# Fitting a nanobody to the bacterial protein PhnB

The target, PhnB: MTTVNPYLSFNDNCEEAFNFYKSVFGGEFIQMVRFKDVPSEQAMPEGEGDKIMHVSLPIGQGTILMASDTPEASER

The starting nanobody (both chains are numbered sequentially, with no antibody scheme): EVQLVESGGGVVQPGGSLRLSCVASRIGFRLPLVAWYRQTPGNQRDWLATINFAGITIYADSVKGRFTVSRDNAKNTVYLQMNSLRPEDTALYYCRDLLYGYWGQGTLVTVSS

The two are predicted to dock like this:
């Protein structure tokens, strides 16, 4: 059986979108990982740490929908 | 179950470079969120860096600027490029899938003059 695992990119609204997808497909996230959840001593710029580094939502028939936000690179 | 496999470890002199590879044993496992760790004897594993499927990376301060994580999705492989190696970088290096928690068995890097 061929498994398709789409990957989506968002600017800053991945969490909102995936909460909506979860409500539609009725699953559980395998994992939702924010940039601040990665083990690091470094403070992230305000708001950047809350962005989604990875999320996976099974949506049926072996398909797993995956996504991330894109961090703002210009704040350095 | 999925087994991660590290390779590329070895002995290098201080200031040298080494490139480690991480692959999954199962065809079709895409390495969606991978972290590199290292461990010295008697200590816990230290996190070094994380890369997601899009190639976005975060590094520990101890290796930032010296280590680079990358991936080649066509080969389903994650790399750790280590430059300007120091004796304190001597360790067993692991990759880990953060989505399901799979570990590799590690590859040894020894930096010695």
């Amino acid at each position: 059986m061929t498994t398709v695992n789409p990957y989506l990119s968002f600017n800053d609204n991945c969490e909102e979108a995936f909460n909506f997808y979860k409500s539609v497909f009725g699953g559980e996230f395998i994992q939702m990982v924010r940039f601040k959840d990665v083990p690091s001593e470094q403070a992230m710029p305000e708001g950047e740490g809350d962005k989604i580094m990875h999320v996976s939502l099974p949506i049926g028939q072996g398909t797993i929908l995956m996504a991330s936000d894109t961090p703002e690179a210009s704040e350095r | 179950e999925v087994q991660l496999v590290e390779s590329g470890g070895g002995v290098v002199q201080p200031g040298g470079s080494l490139r480690l590879s991480c692959v999954a044993s199962r065809i079709g496992f895409r390495l969606p969120l991978v972290a590199w760790y290292r461990q010295t004897p008697g200590n816990q594993r230290d996190w070094l860096a994380t890369i997601n499927f899009a190639g976005i990376t975060i590094y520990a301060d101890s290796v930032k600027g010296r280590f680079t994580v990358s991936r080649d999705n066509a080969k389903n492989t994650v790399y750790l490029q280590m430059n300007s190696l120091r004796p304190e970088d001597t360790a067993l290096y692991y990759c880990r899938d953060l989505l399901y928690g799979y570990w590799g068995q590690g590859t040894l890097v020894t930096v010695s003059s």

None of these binders has been made or assayed, so every structure and every effect on binding is a prediction.

## The binder loops around target M53

The first candidate carries Y59->I, and predicted affinity is essentially unchanged. Binder Y59, in CDR2, only grazes target Q42, and isoleucine does the same. So marginal a contact apparently has little need of a ring or a hydroxyl. The starting sequence remains the working design.

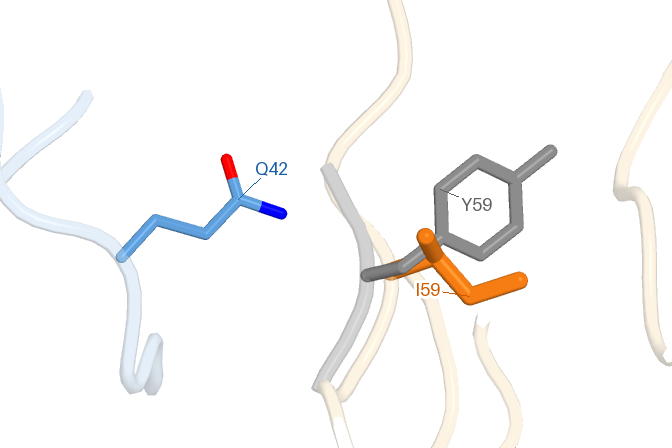
Y59->I is shown near target Q42, with the old side chain gray, the new one orange and target residues blue, as in all the close-ups. These views use one predicted model apiece and draw its polar contacts as dashes; the text follows the consensus of the predictions, so the two can differ.

With L33->G, predicted affinity falls sharply. In the working design, this CDR1 leucine rests against target V33, M53 and H54, all on strands. Glycine removes the side chain and makes the backbone more flexible, and no reliable bound arrangement emerges. The leucine probably supplies nonpolar contact that helps seat the binder, and it stays.

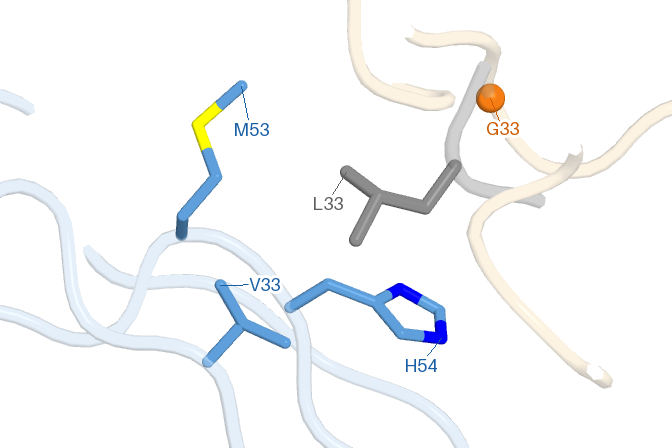
L33->G is shown with target V33, M53 and H54.

The combination I56->R + I58->L + Y100->K leaves predicted binding about where it was. In CDR2, R56 keeps isoleucine's contact with target F35, trades P71 for T70 and forms a salt bridge with target E48. Binder L58 still meets target F35 and V38 but no longer M53. In CDR3, K100 gives up tyrosine's contact with target I30. Elsewhere, binder L99 gains target Q31 and binder L33 loses target H54. Gains and losses may cancel, and none of these mutations is kept.

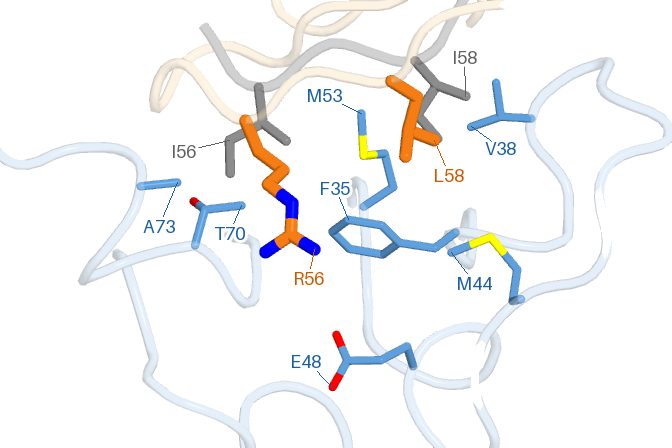
I56->R and I58->L are shown with target F35, V38, M44, E48, M53, T70 and A73.

The candidate L33->N + T50->I + L99->Y is predicted to bind far more weakly. It alters the leucine just examined, a CDR2 threonine touching target V38 and M53, and a CDR3 leucine lying against target H54. The new complex is too uncertain to read. A polar amide in a largely nonpolar setting could be costly, as could added bulk at the other positions, but the effects cannot be separated. The set is discarded.

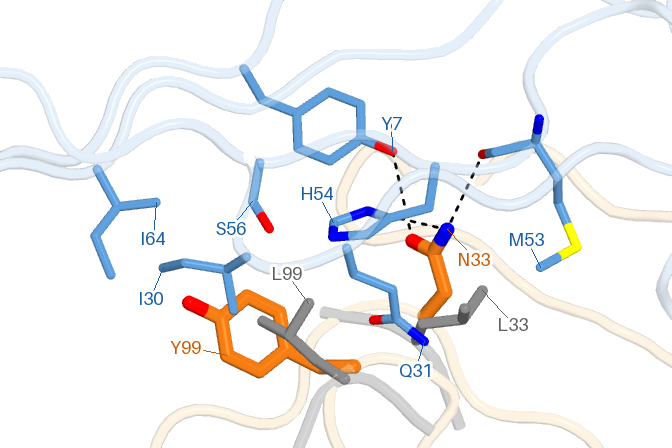
L99->Y and L33->N are shown with target Y7, I30, Q31, M53, H54, S56 and I64.

## The strands bearing target Y7 and H54

A54->V makes no appreciable difference to predicted affinity. Binder A54, in CDR2, touches the ring of target Y7, and valine does so too without finding another partner. There seems to be room for the extra methyl groups but no reward for them, so alanine stays.

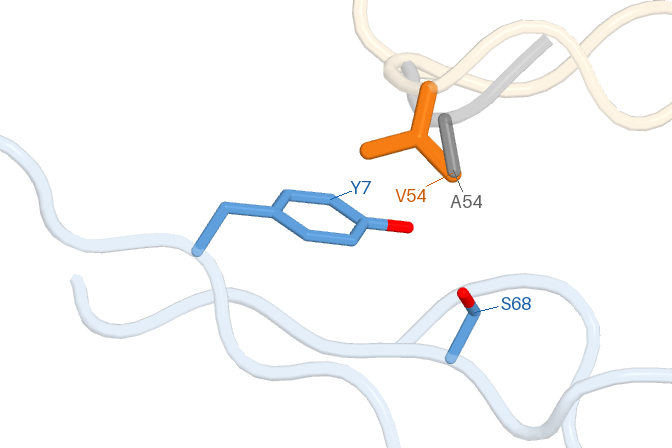
A54->V is shown with target Y7 and S68.

L99->K is predicted to diminish binding severely. The binder's leucine lies against target H54, whereas the lysine variant has no dependable placement on the target. Lysine has a hydrocarbon stem, but its charged tip needs water or an acidic partner, and a plausible reading is that this spot offers too little of either. The working design keeps L99.

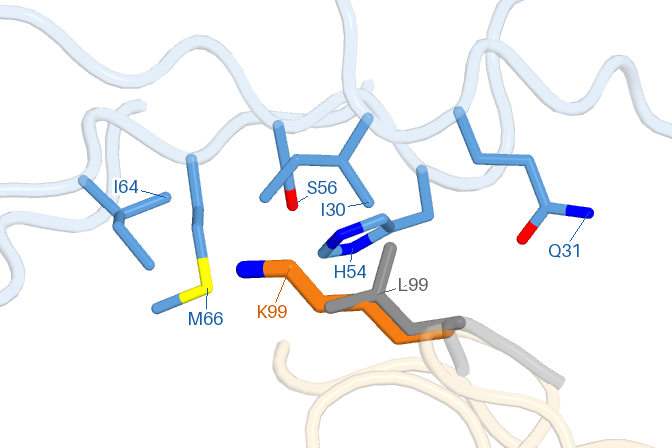
L99->K is laid onto the working design's pose, with target I30, Q31, H54, S56, I64 and M66.

P32->L is predicted to boost binding. The CDR1 proline touches target H54, and leucine keeps that contact while reaching target M66. Its longer nonpolar side chain suits methionine, and removing the proline ring may also let the loop settle differently. Other contacts shift: binder N52 gains a hydrogen bond to target S68, and binder L99 meets target Q31. Binder Y100 leaves target I30 and hydrogen-bonds to Q31, while binder L33 and I58 lose target H54 and M53, respectively. The benefit may therefore reflect a broader adjustment of the fit. This candidate becomes the working design.

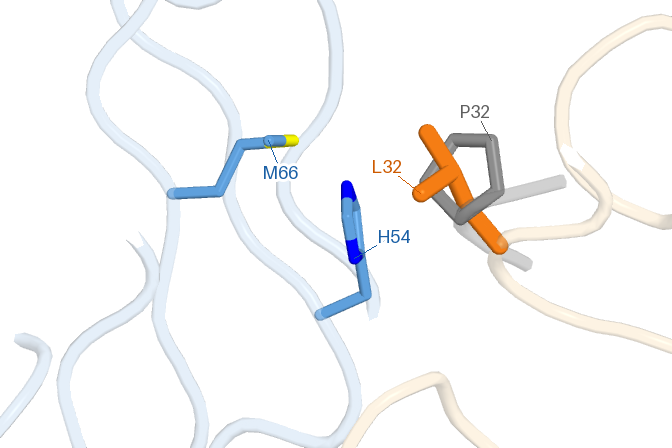
P32->L is shown with target H54 and M66.

For F53->K + I58->Y + L99->Q, predicted affinity is much lower. Before the change, binder F53 in CDR2 lies against target Y7, binder I58 against target F35 and V38, and binder L99 against target Q31 and H54. Afterward, no trustworthy complex is modelled. Each mutation puts a charged or polar group on a nonpolar contact residue, which may explain the loss without singling out a cause. None is retained.

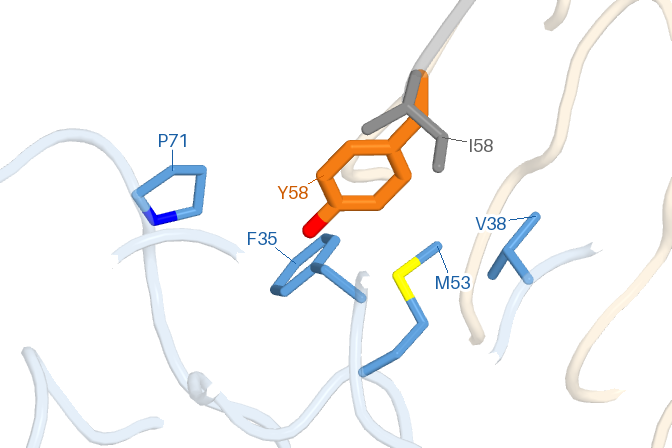
I58->Y is laid onto the working design's pose, with target F35, V38, M53 and P71.

## The edges of the interface

I56->T is predicted to bind about as tightly as the working design. Threonine branches near the backbone just as isoleucine does, and it preserves the contacts with target F35, in a helix, and P71, in a loop. A smaller, partly polar side chain appears sufficient here, though the working design does not change.

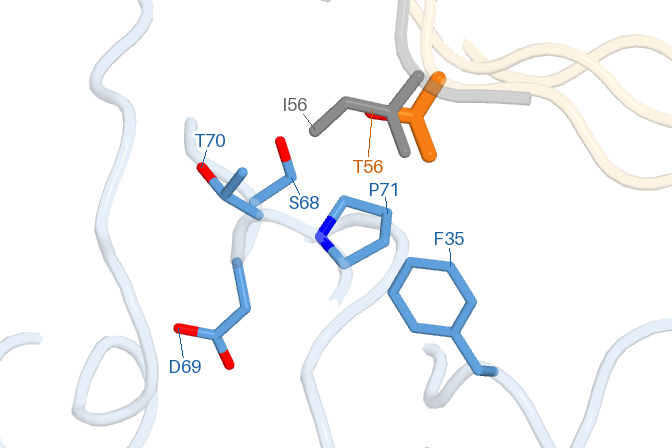
I56->T is shown with target F35, S68, D69, T70 and P71.

Predicted affinity also holds steady with Y100->G. Binder Y100 hydrogen-bonds to target Q31, while glycine makes no lasting contact. A hydrogen bond that competes with water often contributes little overall, which may be the case here. With nothing gained, tyrosine remains.

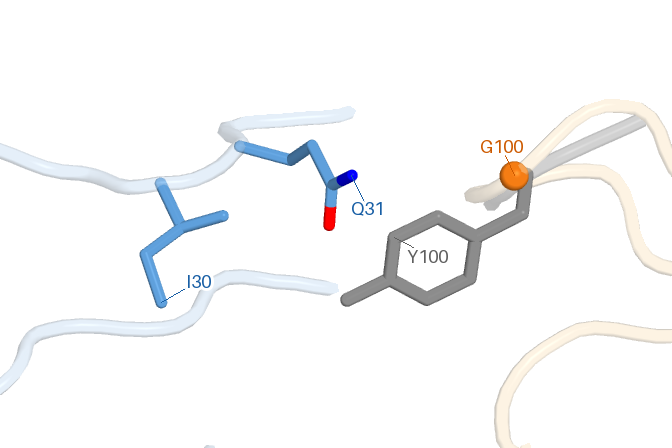
Y100->G is shown with target I30 and Q31.

The candidate A54->M has much the same predicted affinity as the working design. Like alanine and valine at this binder position, methionine touches target Y7. Its greater length brings no new partner, suggesting that there is no pocket within reach to fill. It is not adopted.

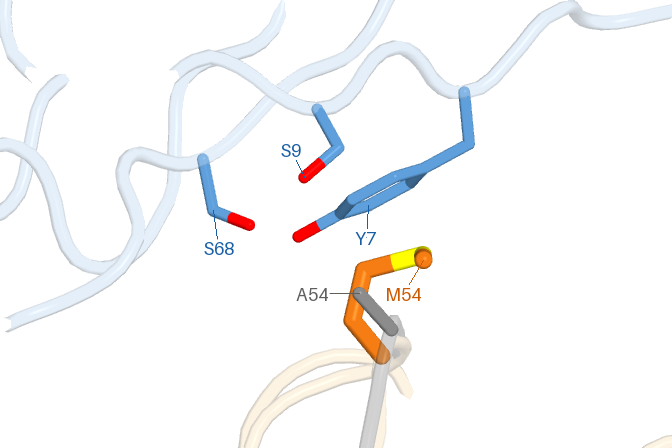
A54->M is shown with target Y7, S9 and S68.

## CDR1 and CDR3 along the target's strands

With R30->F + L98->S + L99->G, predicted affinity falls. Binder R30, in CDR1, has no steady partner, and phenylalanine only brushes target N5. In CDR3, L98 gives up a glancing contact with target P39, and L99 its side-chain packing against target Q31 and H54. Both S98 and G99 instead hydrogen-bond to Q31 through their backbones.

Binder L33, F53 and I58 pick up target H54, M66 and M53, respectively, but binder L32 loses target M66 and binder N52 loses its bond to target S68. The new contacts seem not to repay the lost ones, although no one mutation can be blamed. The working design stands.

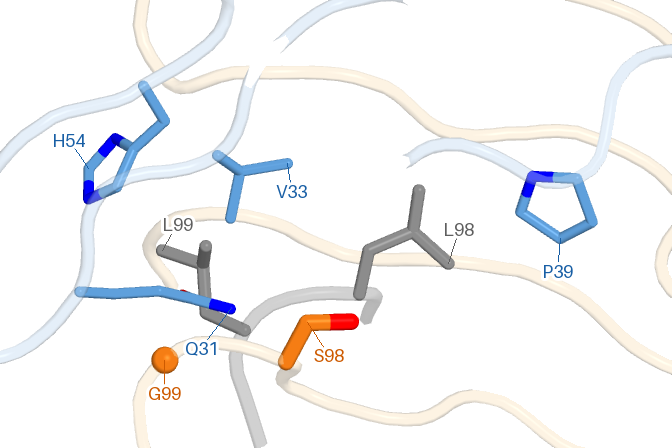
L99->G and L98->S are shown with target Q31, V33, P39 and H54.

L33->N + N52->D + L99->I is predicted to bind much more weakly. The binder adopts a different pose. Its N33 leaves target V33, lies against target Y7, and hydrogen-bonds to Y7 and the M53 backbone. Binder D52 touches and hydrogen-bonds to target H54, replacing asparagine's bonds to the M53 backbone and S68. Binder I99 moves from target Q31 and H54 to F35, M53 and P71. These plausible contacts belong to a less favorable predicted arrangement, so new hydrogen bonds alone are poor evidence of progress. The set is dropped.

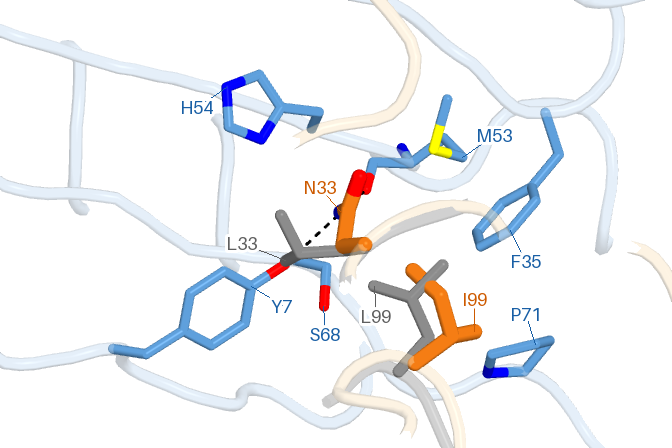
L99->I and L33->N are shown with target Y7, F35, M53, H54, S68 and P71, the earlier binder laid onto this candidate's pose.

A54->S neither raises nor lowers predicted affinity appreciably. The binder's serine keeps the contact with target Y7 and adds a hydrogen bond to target S68, which may merely replace bonds to water. Position 54 thus accepts small, branched, long and polar side chains without a clear preference, and alanine is kept.

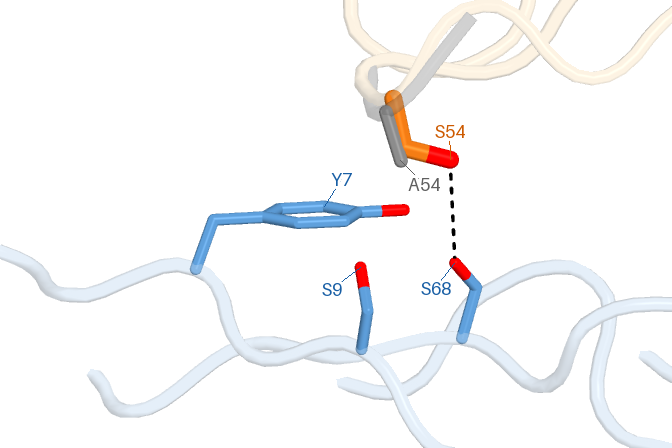
A54->S is shown with target Y7, S9 and S68.

Predicted affinity is lower for R30->K + L33->F + L99->Y. Binder K30, like the arginine, has no steady partner, and the binder as a whole sits differently. Its F33 meets target F35, M53, S68 and T70, where leucine met V33 and M53. Its Y99 leaves target Q31 and H54 for F35, T70 and P71, hydrogen-bonding to target K51 and the T70 backbone. One or both rings may be too large for the leucines' former places. These mutations are not carried forward.

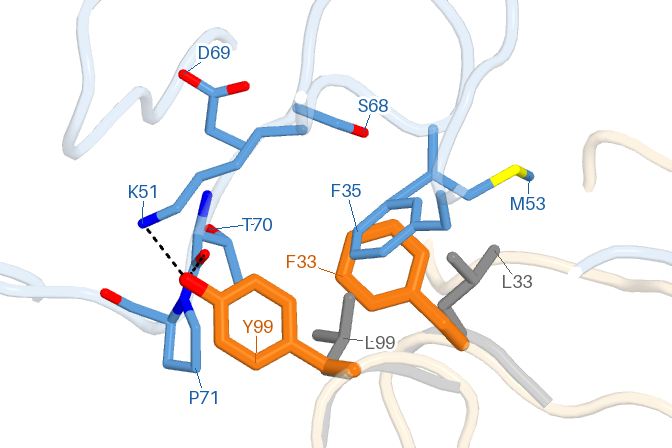
L99->Y and L33->F are shown with target F35, K51, M53, S68, D69, T70 and P71, the earlier binder laid onto this candidate's pose.

Y100->T has little effect on predicted binding. The binder's threonine carries a hydroxyl but is much shorter than tyrosine, and it loses the hydrogen bond to target Q31 without finding another partner. As with glycine, that bond appears dispensable. The working design is unchanged.

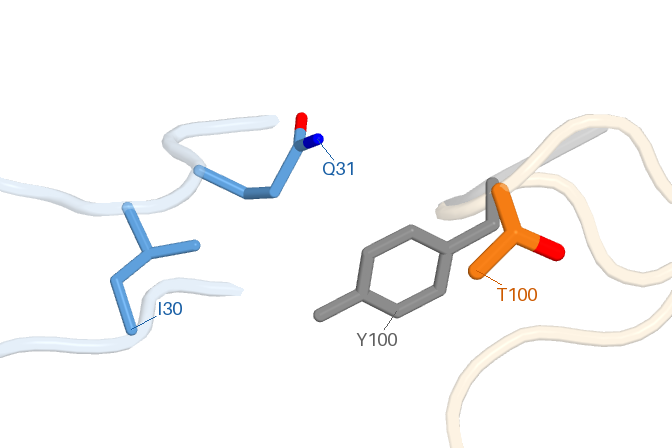
Y100->T is shown with target I30 and Q31.

## CDR2 against target F35 and M53

The candidate F29->Y + I56->T + I58->F is predicted to bind more tightly. Binder position 29, in CDR1, has no steady target contact with either ring. Binder T56 retains target F35 and P71 and adds M53. Binder F58 retains target F35 and V38 and extends to M44 and M53, a nonpolar cluster well suited to an aromatic ring. Meanwhile, binder R30 gains a hydrogen bond to the backbone of target N5, binder T50 loses target M53, and binder A54 loses target Y7.

Because I56->T alone leaves predicted affinity level, F58 is an attractive explanation, but it is never tested by itself, and Y29 or the combination may matter. All three mutations enter the working design.

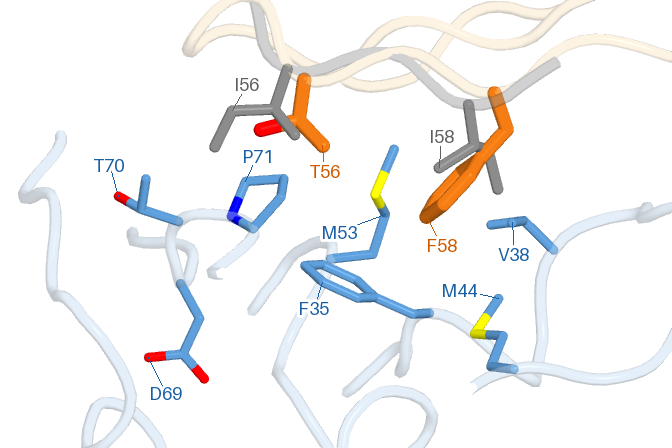
I56->T and I58->F are shown with target F35, V38, M44, M53, D69, T70 and P71.

With N52->V, predicted affinity falls steeply. Binder N52, in CDR2, rests against target M53 and hydrogen-bonds both to its backbone and to target S68. Valine is similar in size, but its side chain can form neither bond, and the variant yields no credible docking arrangement. The amide probably fixes the loop against the target's strands, so asparagine stays.

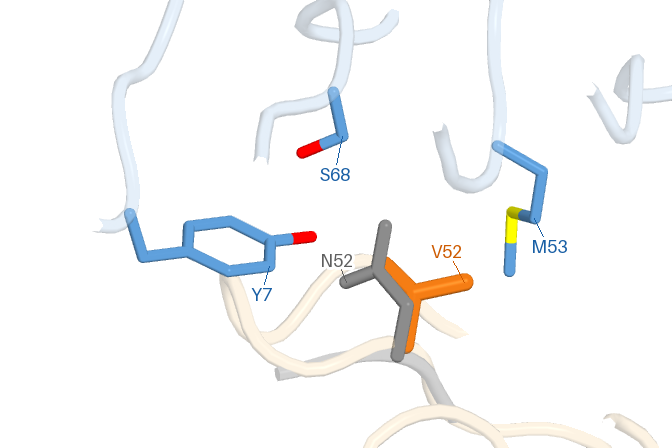
N52->V is laid onto the working design's pose, with target Y7, M53 and S68.

## What PhnB asks of a binder

The best design overall carries F29->Y + P32->L + I56->T + I58->F. It is predicted to bind far more tightly than the starting nanobody, with moderate confidence in the modelled interface.

Its sequence is: EVQLVESGGGVVQPGGSLRLSCVASRIGYRLLLVAWYRQTPGNQRDWLATINFAGTTFYADSVKGRFTVSRDNAKNTVYLQMNSLRPEDTALYYCRDLLYGYWGQGTLVTVSS

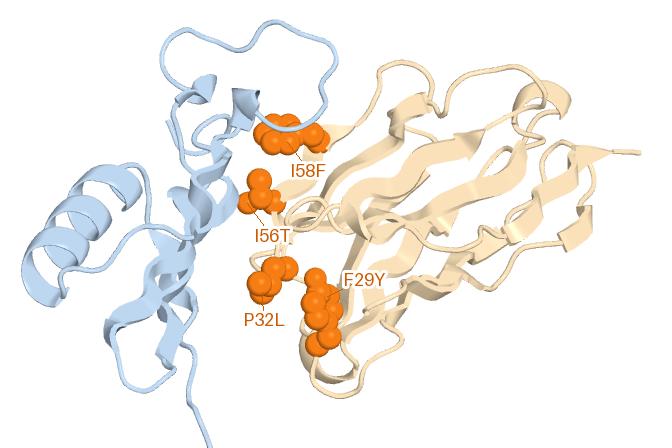
The final complex is shown with the target pale blue, the binder pale orange and the side chains that differ from the start as orange spheres.

The predictions favor nonpolar coverage of the target's strands, held in place by a well-positioned polar residue. Single mutations give the clearest support for leucine at binder 32, against target H54 and M66; leucine at binder 33, against target M53; leucine at binder 99, against target Q31 and H54; and asparagine at binder 52, bonded to the target's M53 backbone and S68. Less directly, they favor phenylalanine at binder 58, among target F35, V38, M44 and M53. Binder F53 on target Y7 and framework W47 on target P39 and S40 also belong to the interface, but neither is varied alone.

Binder positions 54, 56, 59 and 100 tolerate the replacements tried, and neither added bulk nor an extra hydrogen bond at 54 raises predicted affinity. Binder D61 remains near the like-charged target E41, a possible repulsion that goes untested. The predictions argue against stripping the side chain from binder 33, putting lysine at 99 or replacing the amide at 52 with valine. They also disfavor every tested combination that alters L33 or L99, even when new contacts appear in exchange.